Researcher: A tyrosine on a helix marks this site on a PAS domain S-box-containing protein from Paenibacillus.

The target sequence is: MAVRRETIGQVGMNLVWKQEWRPQGENIRASRTNGLPDSRLAAYMDYHPDAIVLLNREGIMLRVNRTFETMFGYTRAEVENKLAYECPVIPPSELPGVAERHARALNGEVVAGVETVRIAKDGRRIDVVVTVRPLVRGDDGVDIWISEFRDVTWQRH

The starting minibinder is: MKEKAEELAEKMLEFFREHLSDDEEVFEKYKELVDKIAEAIEEGKPPNEVFSAFFRLLIFVEKNFPSQLSKLSDKFSKEIMRVLGLE

The two are predicted to dock like this:
Amino acid sequence: MAVRRETIGQVGMNLVWKQEWRPQGENIRASRTNGLPDSRLAAYMDYHPDAIVLLNREGIMLRVNRTFETMFGYTRAEVENKLAYECPVIPPSELPGVAERHARALNGEVVAGVETVRIAKDGRRIDVVVTVRPLVRGDDGVDIWISEFRDVTWQRH
Amino acid sequence: MKEKAEELAEKMLEFFREHLSDDEEVFEKYKELVDKIAEAIEEGKPPNEVFSAFFRLLIFVEKNFPSQLSKLSDKFSKEIMRVLGLE
């Protein structure tokens, strides 16, 4: 697979990839999802009370649900097919924790119930409980992970 | 920042020799990923982009040396933060 990534410092944002990842076929093995139409599975995700992100092994956000959009203030168009680490919801102080959890997830662990912080587009601090699970397995291990974010800000203040 | 980035890269390369392998082909691929981390730091990229480059190294290490992934991740996450002045 030829992936062109430009590490772009233009405009000073530096968190935006100019090239989208191009999957060969479906990034999610939806053809084996019990025969339900993809539109019904998408609606199920959008009714979920927690923010959901589907990630591939490269760390690209393949899909976010509606709750992600309302919780963090970023649209699907702004974040899908971008690198999760470069999404501005992760404050720099939390980056080592994200790396640790991703290392455990890469090793196949379910990382459940981790309390951490995200920053919404409007600058609001959001205390979340994050869970990372394998979702889709391919021939060489896990292809897709699901990350779930439960907003617990009201419990904390 | 260039000097600190080069020092970090050298530590990452030493880690490979001490803990991972003597395989020169695998080392060259590892080194390419380490160099991308150093480049991001030298170019003044945001911490998030530096960690994005670091994650690519973690993917490589998981694929080739899964038992060493946690040790490498923990050590160099902290070292990156120190180099960036974010401790």
């Amino acid at each position: 697979m030829a992936v062109r990534r430009e590490t772009i410092g233009q405009v000073g944002m530096n968190l935006v990839w100019k090239q989208e990842w191009r999957p060969q076929g479906e990034n999610i093995r939806a053809s084996r999802t019990n025969g339900l139409p993809d539109s019904r599975l998408a609606a199920y995700m959008d009714y979920h009370p927690d923010a959901i992100v589907l990630l591939n092994r490269e760390g690209i956000m393949l899909r976010v649900n509606r709750t992600f959009e309302t919780m963090f203030g970023y649209t699907r168009a702004e974040v899908e097919n971008k690198l999760a680490y470069e999404c501005p919801v992760i404050p720099p102080s939390e980056l080592p924790g994200v790396a640790e959890r991703h290392a455990r997830a890469l090793n196949g662990e379910v990382v459940a119930g981790v309390e951490t912080v995200r920053i919404a587009k409007d600058g609001r601090r959001i205390d979340v409980v994050v869970t990372v699970r394998p979702l889709v397995r391919g021939d060489d291990g896990v292809d897709i992970w699901i990350s779930e974010f439960r907003d617990v800000t009201w419990q904390r203040h | 920042m260039k000097e600190k980035a080069e020092e970090l890269a050298e530590k990452m390369l030493e880690f490979f020799r001490e803990h991972l392998s003597d395989d020169e082909e695998v080392f060259e691929k590892y080194k390419e990923l380490v160099d991308k981390i150093a480049e991001a730091i030298e170019e003044g990229k945001p911490p998030n982009e530096v960690f994005s480059a670091f994650f690519r190294l973690l993917i490589f290490v998981e694929k080739n040396f899964p038992s060493q992934l946690s040790k490498l991740s923990d050590k160099f996450s902290k070292e990156i933060m120190r180099v960036l002045g974010l401790e």

How do they meet?

Modeller: The binder's third helix lies against target Tyr85 and Glu86, and its fourth against target Pro96 and Ala103. Every structure and binding effect here is a model's plausible guess, with nothing measured. Each trial is compared with the reference, the best design so far.

Researcher: Take P47V/I59N/M81T. Binder Pro47 touches target Pro92, Ile59 touches Arg57 and Glu58, and Met81 touches Pro96.

Modeller: Together they are predicted to be very harmful. Val47 and Thr81 keep their partners, but Asn59 only grazes the target, and binder Asn48 loses its backbone hydrogen bonds. Looser packing may be responsible.

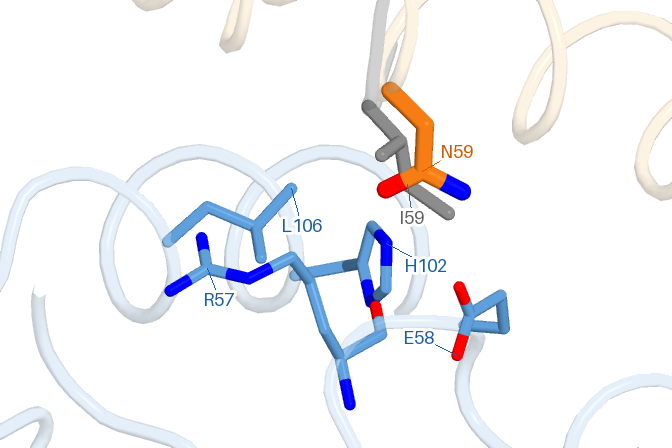
I59N near target Arg57, Glu58, His102 and Leu106, with the old side chain gray, the new one orange and target residues blue. These views use one predicted model apiece and draw its polar contacts as dashes; the text goes by what most predictions agree on, which may be fewer bonds.

Researcher: And R56Y/E62D/S77N? Binder Arg56 grazes target Glu58 and Leu83, Glu62 salt-bridges Arg57 and touches Leu106, and Ser77 meets Pro96.

Modeller: That is computed to be highly unfavorable, and no reliable placement emerges. Aspartate keeps the charge but may be too short, though any of the substitutions could be responsible.

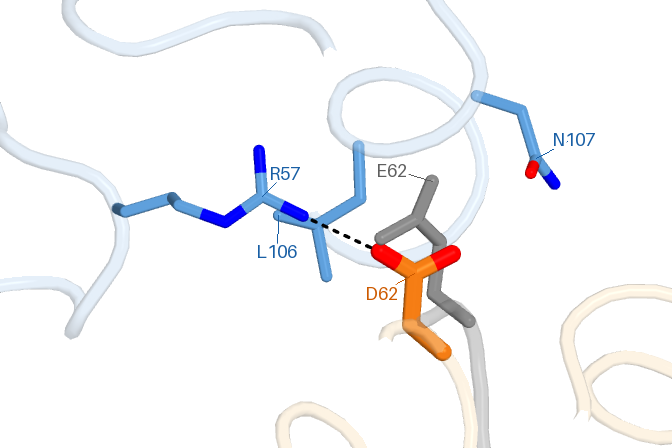
E62D near target Arg57, Leu106 and Asn107.

Researcher: What about E49Q/F51L/F55I? Binder Glu49 sits by like-charged target Glu86. Phe51 covers Tyr85, Leu95, Pro96 and Ala99, while Phe55 covers Glu58, Tyr85, His102 and Leu106.

Modeller: They are predicted to diminish binding sharply. The binder shifts, Leu51 retains only target Leu95, and Ile55 meets Tyr85, Ala99 and His102. Smaller aliphatic groups probably cannot cover this broad surface as rings do.

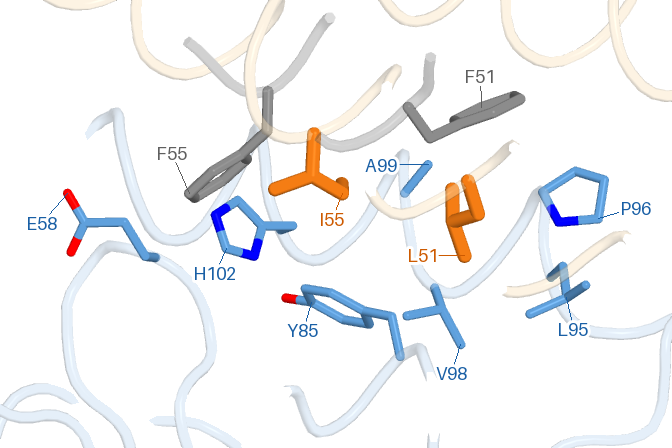
F55I/F51L near target Tyr85, Leu95, Pro96, Ala99 and His102.

Researcher: In N48A/L58T/L69W, binder Asn48 starts out hydrogen-bonded to the backbone of target Tyr85 and Ile90. Leu58 skims Ala99 and Leu106, and Leu69 rests on Ala103.

Modeller: The trial is computed to be strongly unfavorable, with no dependable binding position. Alanine removes a polar side chain and tryptophan may crowd the target helix, but their effects cannot be separated.

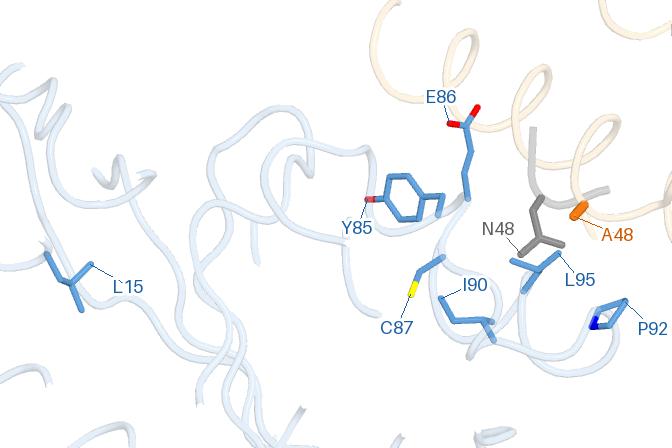
N48A near target Tyr85, Ile90 and Leu95.

Researcher: How does F54R/E62D/S73Q fare? Binder Phe54 lies on target Ala99, Glu62 pairs with Arg57, and Ser73 brushes Ala99, Glu100 and Ala103.

Modeller: It is predicted to be severely harmful, and the binder's placement becomes uncertain. Arginine plausibly suits the nonpolar Ala99 patch poorly, although Asp62 is also a suspect.

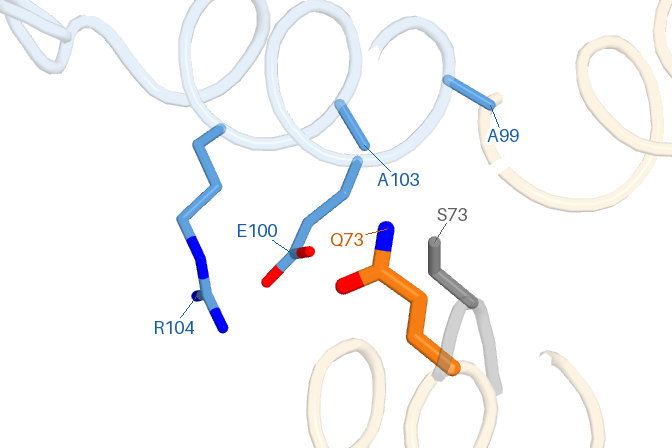
S73Q near target Ala99, Glu100, Ala103 and Arg104.

Researcher: Consider E49L/F51E/E62D. Binder Glu49 neighbors target Glu86, Phe51 spans Tyr85, Leu95, Pro96 and Ala99, and Glu62 reaches Arg57.

Modeller: These are predicted to diminish binding greatly, leaving no trustworthy arrangement. Burying glutamate in a hydrophobic patch should be costly, perhaps outweighing any relief from repulsion at position 49.

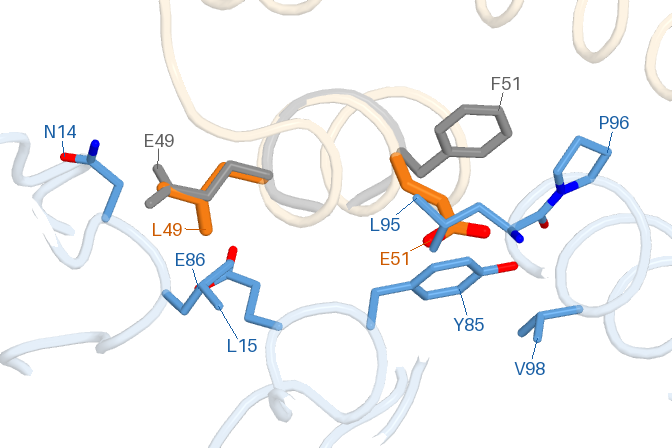
F51E/E49L laid onto the earlier design's pose, near target Tyr85, Glu86, Leu95 and Pro96.

Researcher: With S52A/I59Y/S73D? Binder Ser52 hydrogen-bonds to target Glu86, Ile59 contacts Arg57 and Glu58, and Ser73 hovers near Ala99, Glu100 and Ala103.

Modeller: The combination is computed to be very unfavorable. Ala52 touches target Leu83 instead, Tyr59 keeps the same partners, and Asp73 still makes little contact. The missing hydroxyl and an acid near target Glu100 may both hurt.

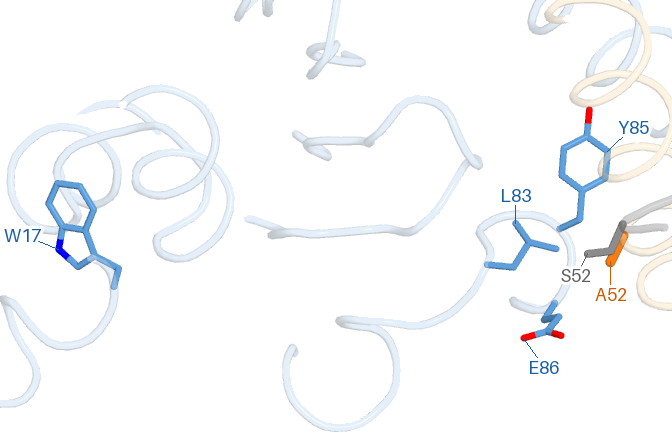
S52A near target Leu83, Tyr85 and Glu86.

Researcher: What of K2D/S73T? Binder Lys2 has no lasting target contact, and Ser73 only skims target Ala99, Glu100 and Ala103.

Modeller: The pair is predicted to boost binding and becomes the reference. Thr73 now packs against those residues, while Asp2 stays clear of the target. Threonine's extra methyl probably fills a small gap, though its effect is not isolated.

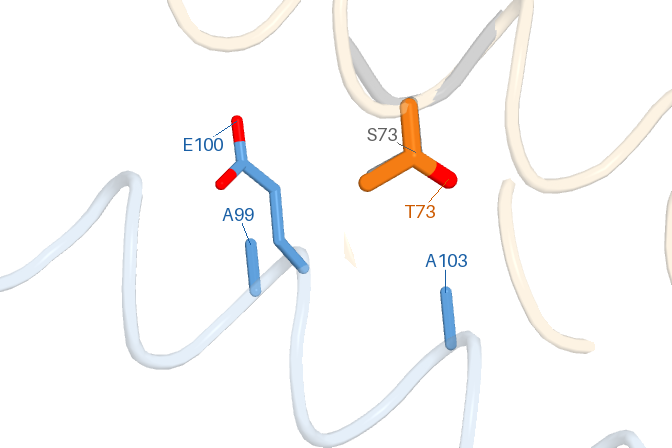
S73T near target Ala99, Glu100 and Ala103.

Researcher: And S52L/I59L? Binder Ser52 hydrogen-bonds to target Glu86, and Ile59 here rests on Glu58.

Modeller: They are predicted to be harmful. Leu52 contacts target Leu83 and Tyr85, Leu59 contacts Arg57 and Leu106, and binder Phe55 leaves Leu106. The new packing apparently cannot repay the lost hydrogen bond and ring contact.

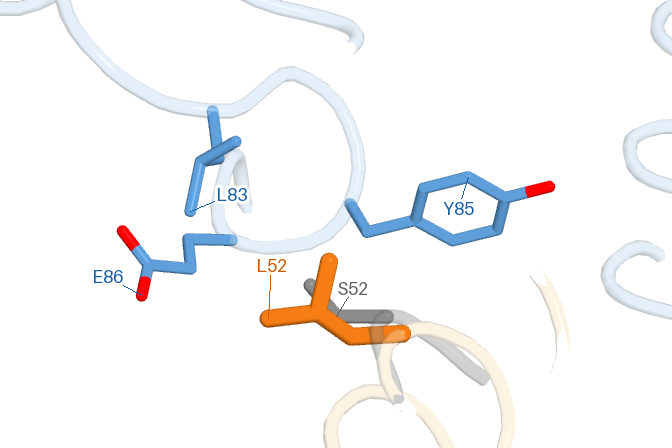
S52L near target Leu83, Tyr85 and Glu86.

Researcher: L58Y changes binder Leu58, which scarcely reaches target Ala99 and Leu106. What happens?

Modeller: On its own, it is computed to be strongly unfavorable. Tyr58 packs on target Ala99 and Ala103, but binder Phe55 loses Leu106 and Glu49 loses Glu86. The bulky ring may displace its neighbors, so added contact need not help.

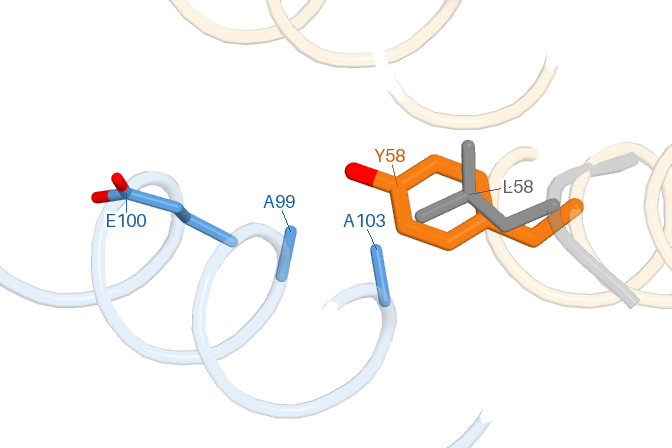
L58Y near target Ala99, Glu100 and Ala103.

Researcher: What about E62Q, where binder Glu62 salt-bridges target Arg57 and touches Leu106?

Modeller: This substitution is predicted to be helpful and joins the reference. Gln62 keeps its packing and hydrogen-bonds to target Asn107 and the Leu106 backbone. Binder Pro66 adds a backbone hydrogen bond to Asn107. Unlike glutamate, the amide can donate hydrogen bonds, and it keeps the reach that aspartate lacks, which may matter more than charge.

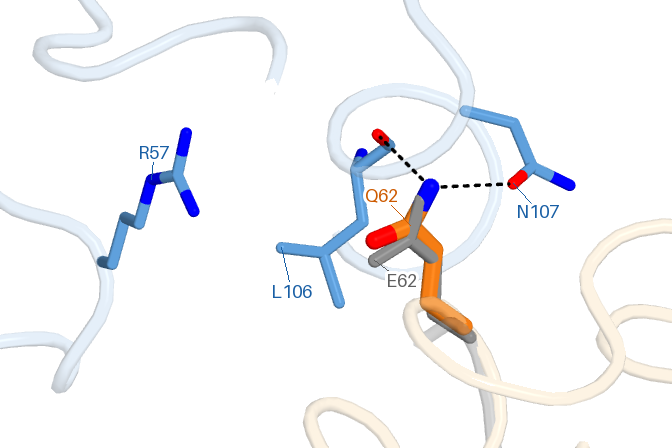
E62Q near target Arg57, Leu106 and Asn107.

Researcher: Take N48Q/I59V/S70N. Binder Asn48 bonds to the backbone of target Tyr85 and Ile90, Ile59 touches Arg57 and Glu58, and Ser70 has no stable partner.

Modeller: The set is computed to be favorable, and all of it carries forward. Gln48 trades those bonds for packing on target Tyr85 and Glu86, Val59 keeps Arg57, and Asn70 touches Arg104 and hydrogen-bonds to Glu109. Binder Phe55 gains target Trp145, while Gln62 moves its backbone bond from target Leu106 to Asp140. The wider footprint may explain the gain, with no single substitution earning the credit.

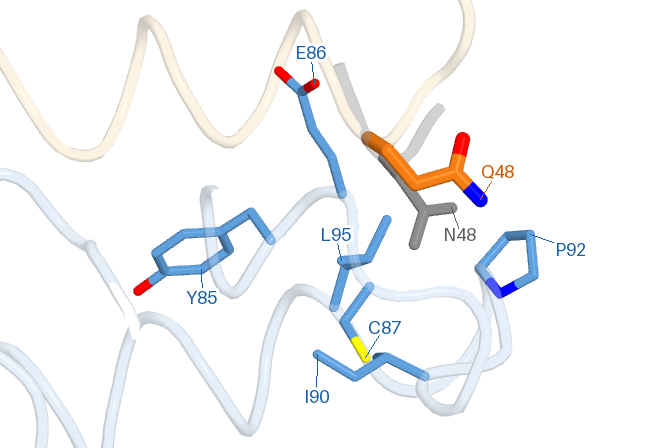
N48Q near target Tyr85, Glu86, Ile90 and Leu95.

Researcher: How about E49Y/F51Y/L69Y? Binder Glu49 is near target Glu86, Phe51 covers Tyr85, Leu95, Pro96 and Ala99, and Leu69 meets Ala103.

Modeller: These tyrosines are predicted to diminish binding substantially. Tyr49 packs on target Glu86 and Tyr69 adds Asn107, but Tyr51 keeps only Leu95 and Pro96. Binder Ser52 and Pro66 lose their hydrogen bonds, suggesting that the added bulk disturbs the fit.

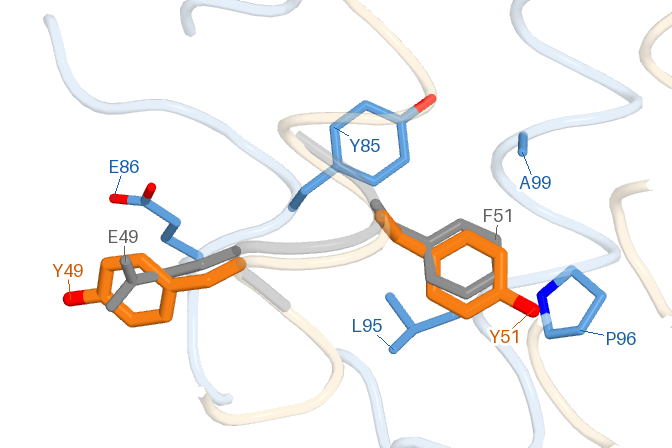
F51Y/E49Y near target Tyr85, Glu86, Leu95, Pro96 and Ala99.

Researcher: And F54Y/T73P? Binder Phe54 touches target Ala99, and Thr73 sits against Ala99, Glu100 and Ala103.

Modeller: That pair is predicted to be highly harmful. Tyr54 has no consistent contact, Pro73 keeps only target Glu100, and binder Phe51 loses Tyr85 and Ala99. Proline may distort the helix, and a hydroxyl may suit the nonpolar patch poorly.

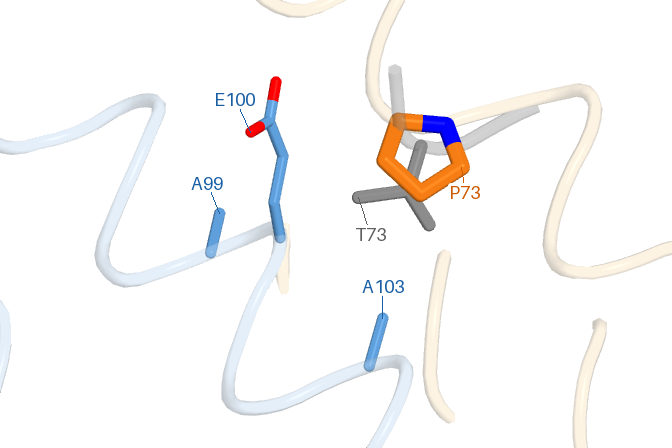
T73P near target Ala99, Glu100 and Ala103.

Researcher: With T73L/S77N? Binder Thr73 contacts target Ala99, Glu100 and Ala103, while Ser77 touches Pro96 and hydrogen-bonds to Glu100.

Modeller: The result is computed to be unfavorable. Asn77 bonds to the backbone of target Pro96 instead, and binder Leu73 and Phe54 both lose Ala99. Larger side chains probably hold the helices apart.

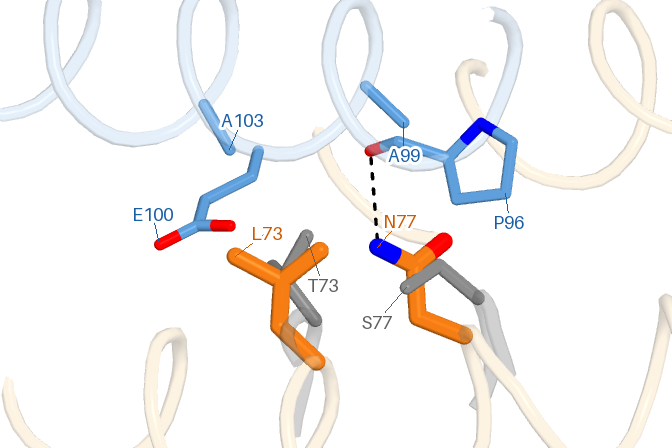
T73L/S77N near target Pro96, Ala99, Glu100 and Ala103.

Researcher: What of D74N? Binder Asp74 lies against like-charged target Glu100 and salt-bridges Arg104.

Modeller: It is predicted to be harmless but brings no clear gain, so the reference stays. Asn74 still packs on target Glu100. Losing a repulsion and an attraction together may roughly cancel.

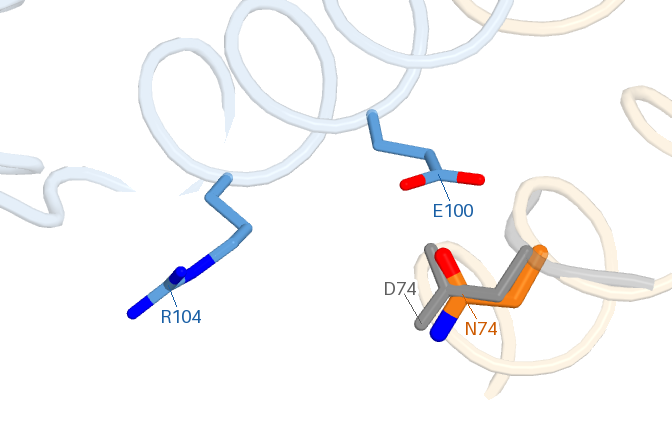
D74N near target Glu100 and Arg104.

Researcher: Which design is best overall?

Modeller: The one carrying K2D/N48Q/I59V/E62Q/S70N/S73T is predicted to bind far better than the start, with a confidently modelled interface.

Its sequence is: MDEKAEELAEKMLEFFREHLSDDEEVFEKYKELVDKIAEAIEEGKPPQEVFSAFFRLLVFVQKNFPSQLNKLTDKFSKEIMRVLGLE

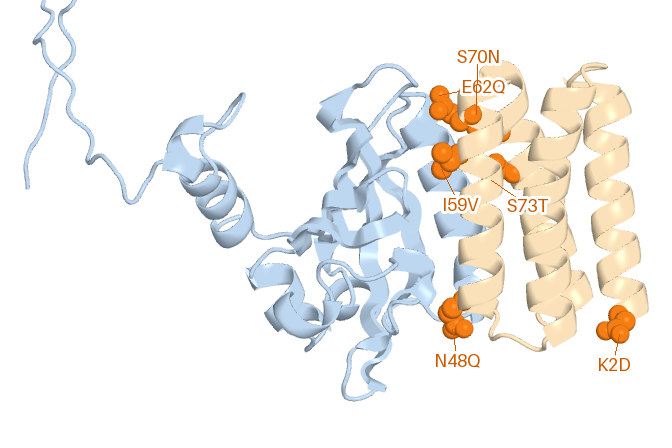
The final complex, with the target pale blue, the binder pale orange and side chains that differ from the start as orange spheres.

Researcher: What does this target want from a binder?

Modeller: The predictions favor a phenylalanine core: binder Phe51 and Phe55 flanking target Tyr85, and Phe54 on Ala99. They favor small hydroxyl side chains nearby, with binder Ser52 bonding to target Glu86, Thr73 against Ala99 and Ala103, and Ser77 bonding to Glu100.

At the edges, they favor amides: binder Gln62 by target Arg57 and Asn107 and, less certainly, Gln48 by Tyr85 and Asn70 by Glu109, alongside compact Val59. Binder position 74 accepts an acid or an amide.

The predictions argue most directly against tyrosine at binder position 58. Evidence from combined substitutions also warns against charged, smaller or hydroxyl-bearing replacements for the phenylalanines, aspartate at 62, large rings at 69, and bulk, negative charge or proline at 73.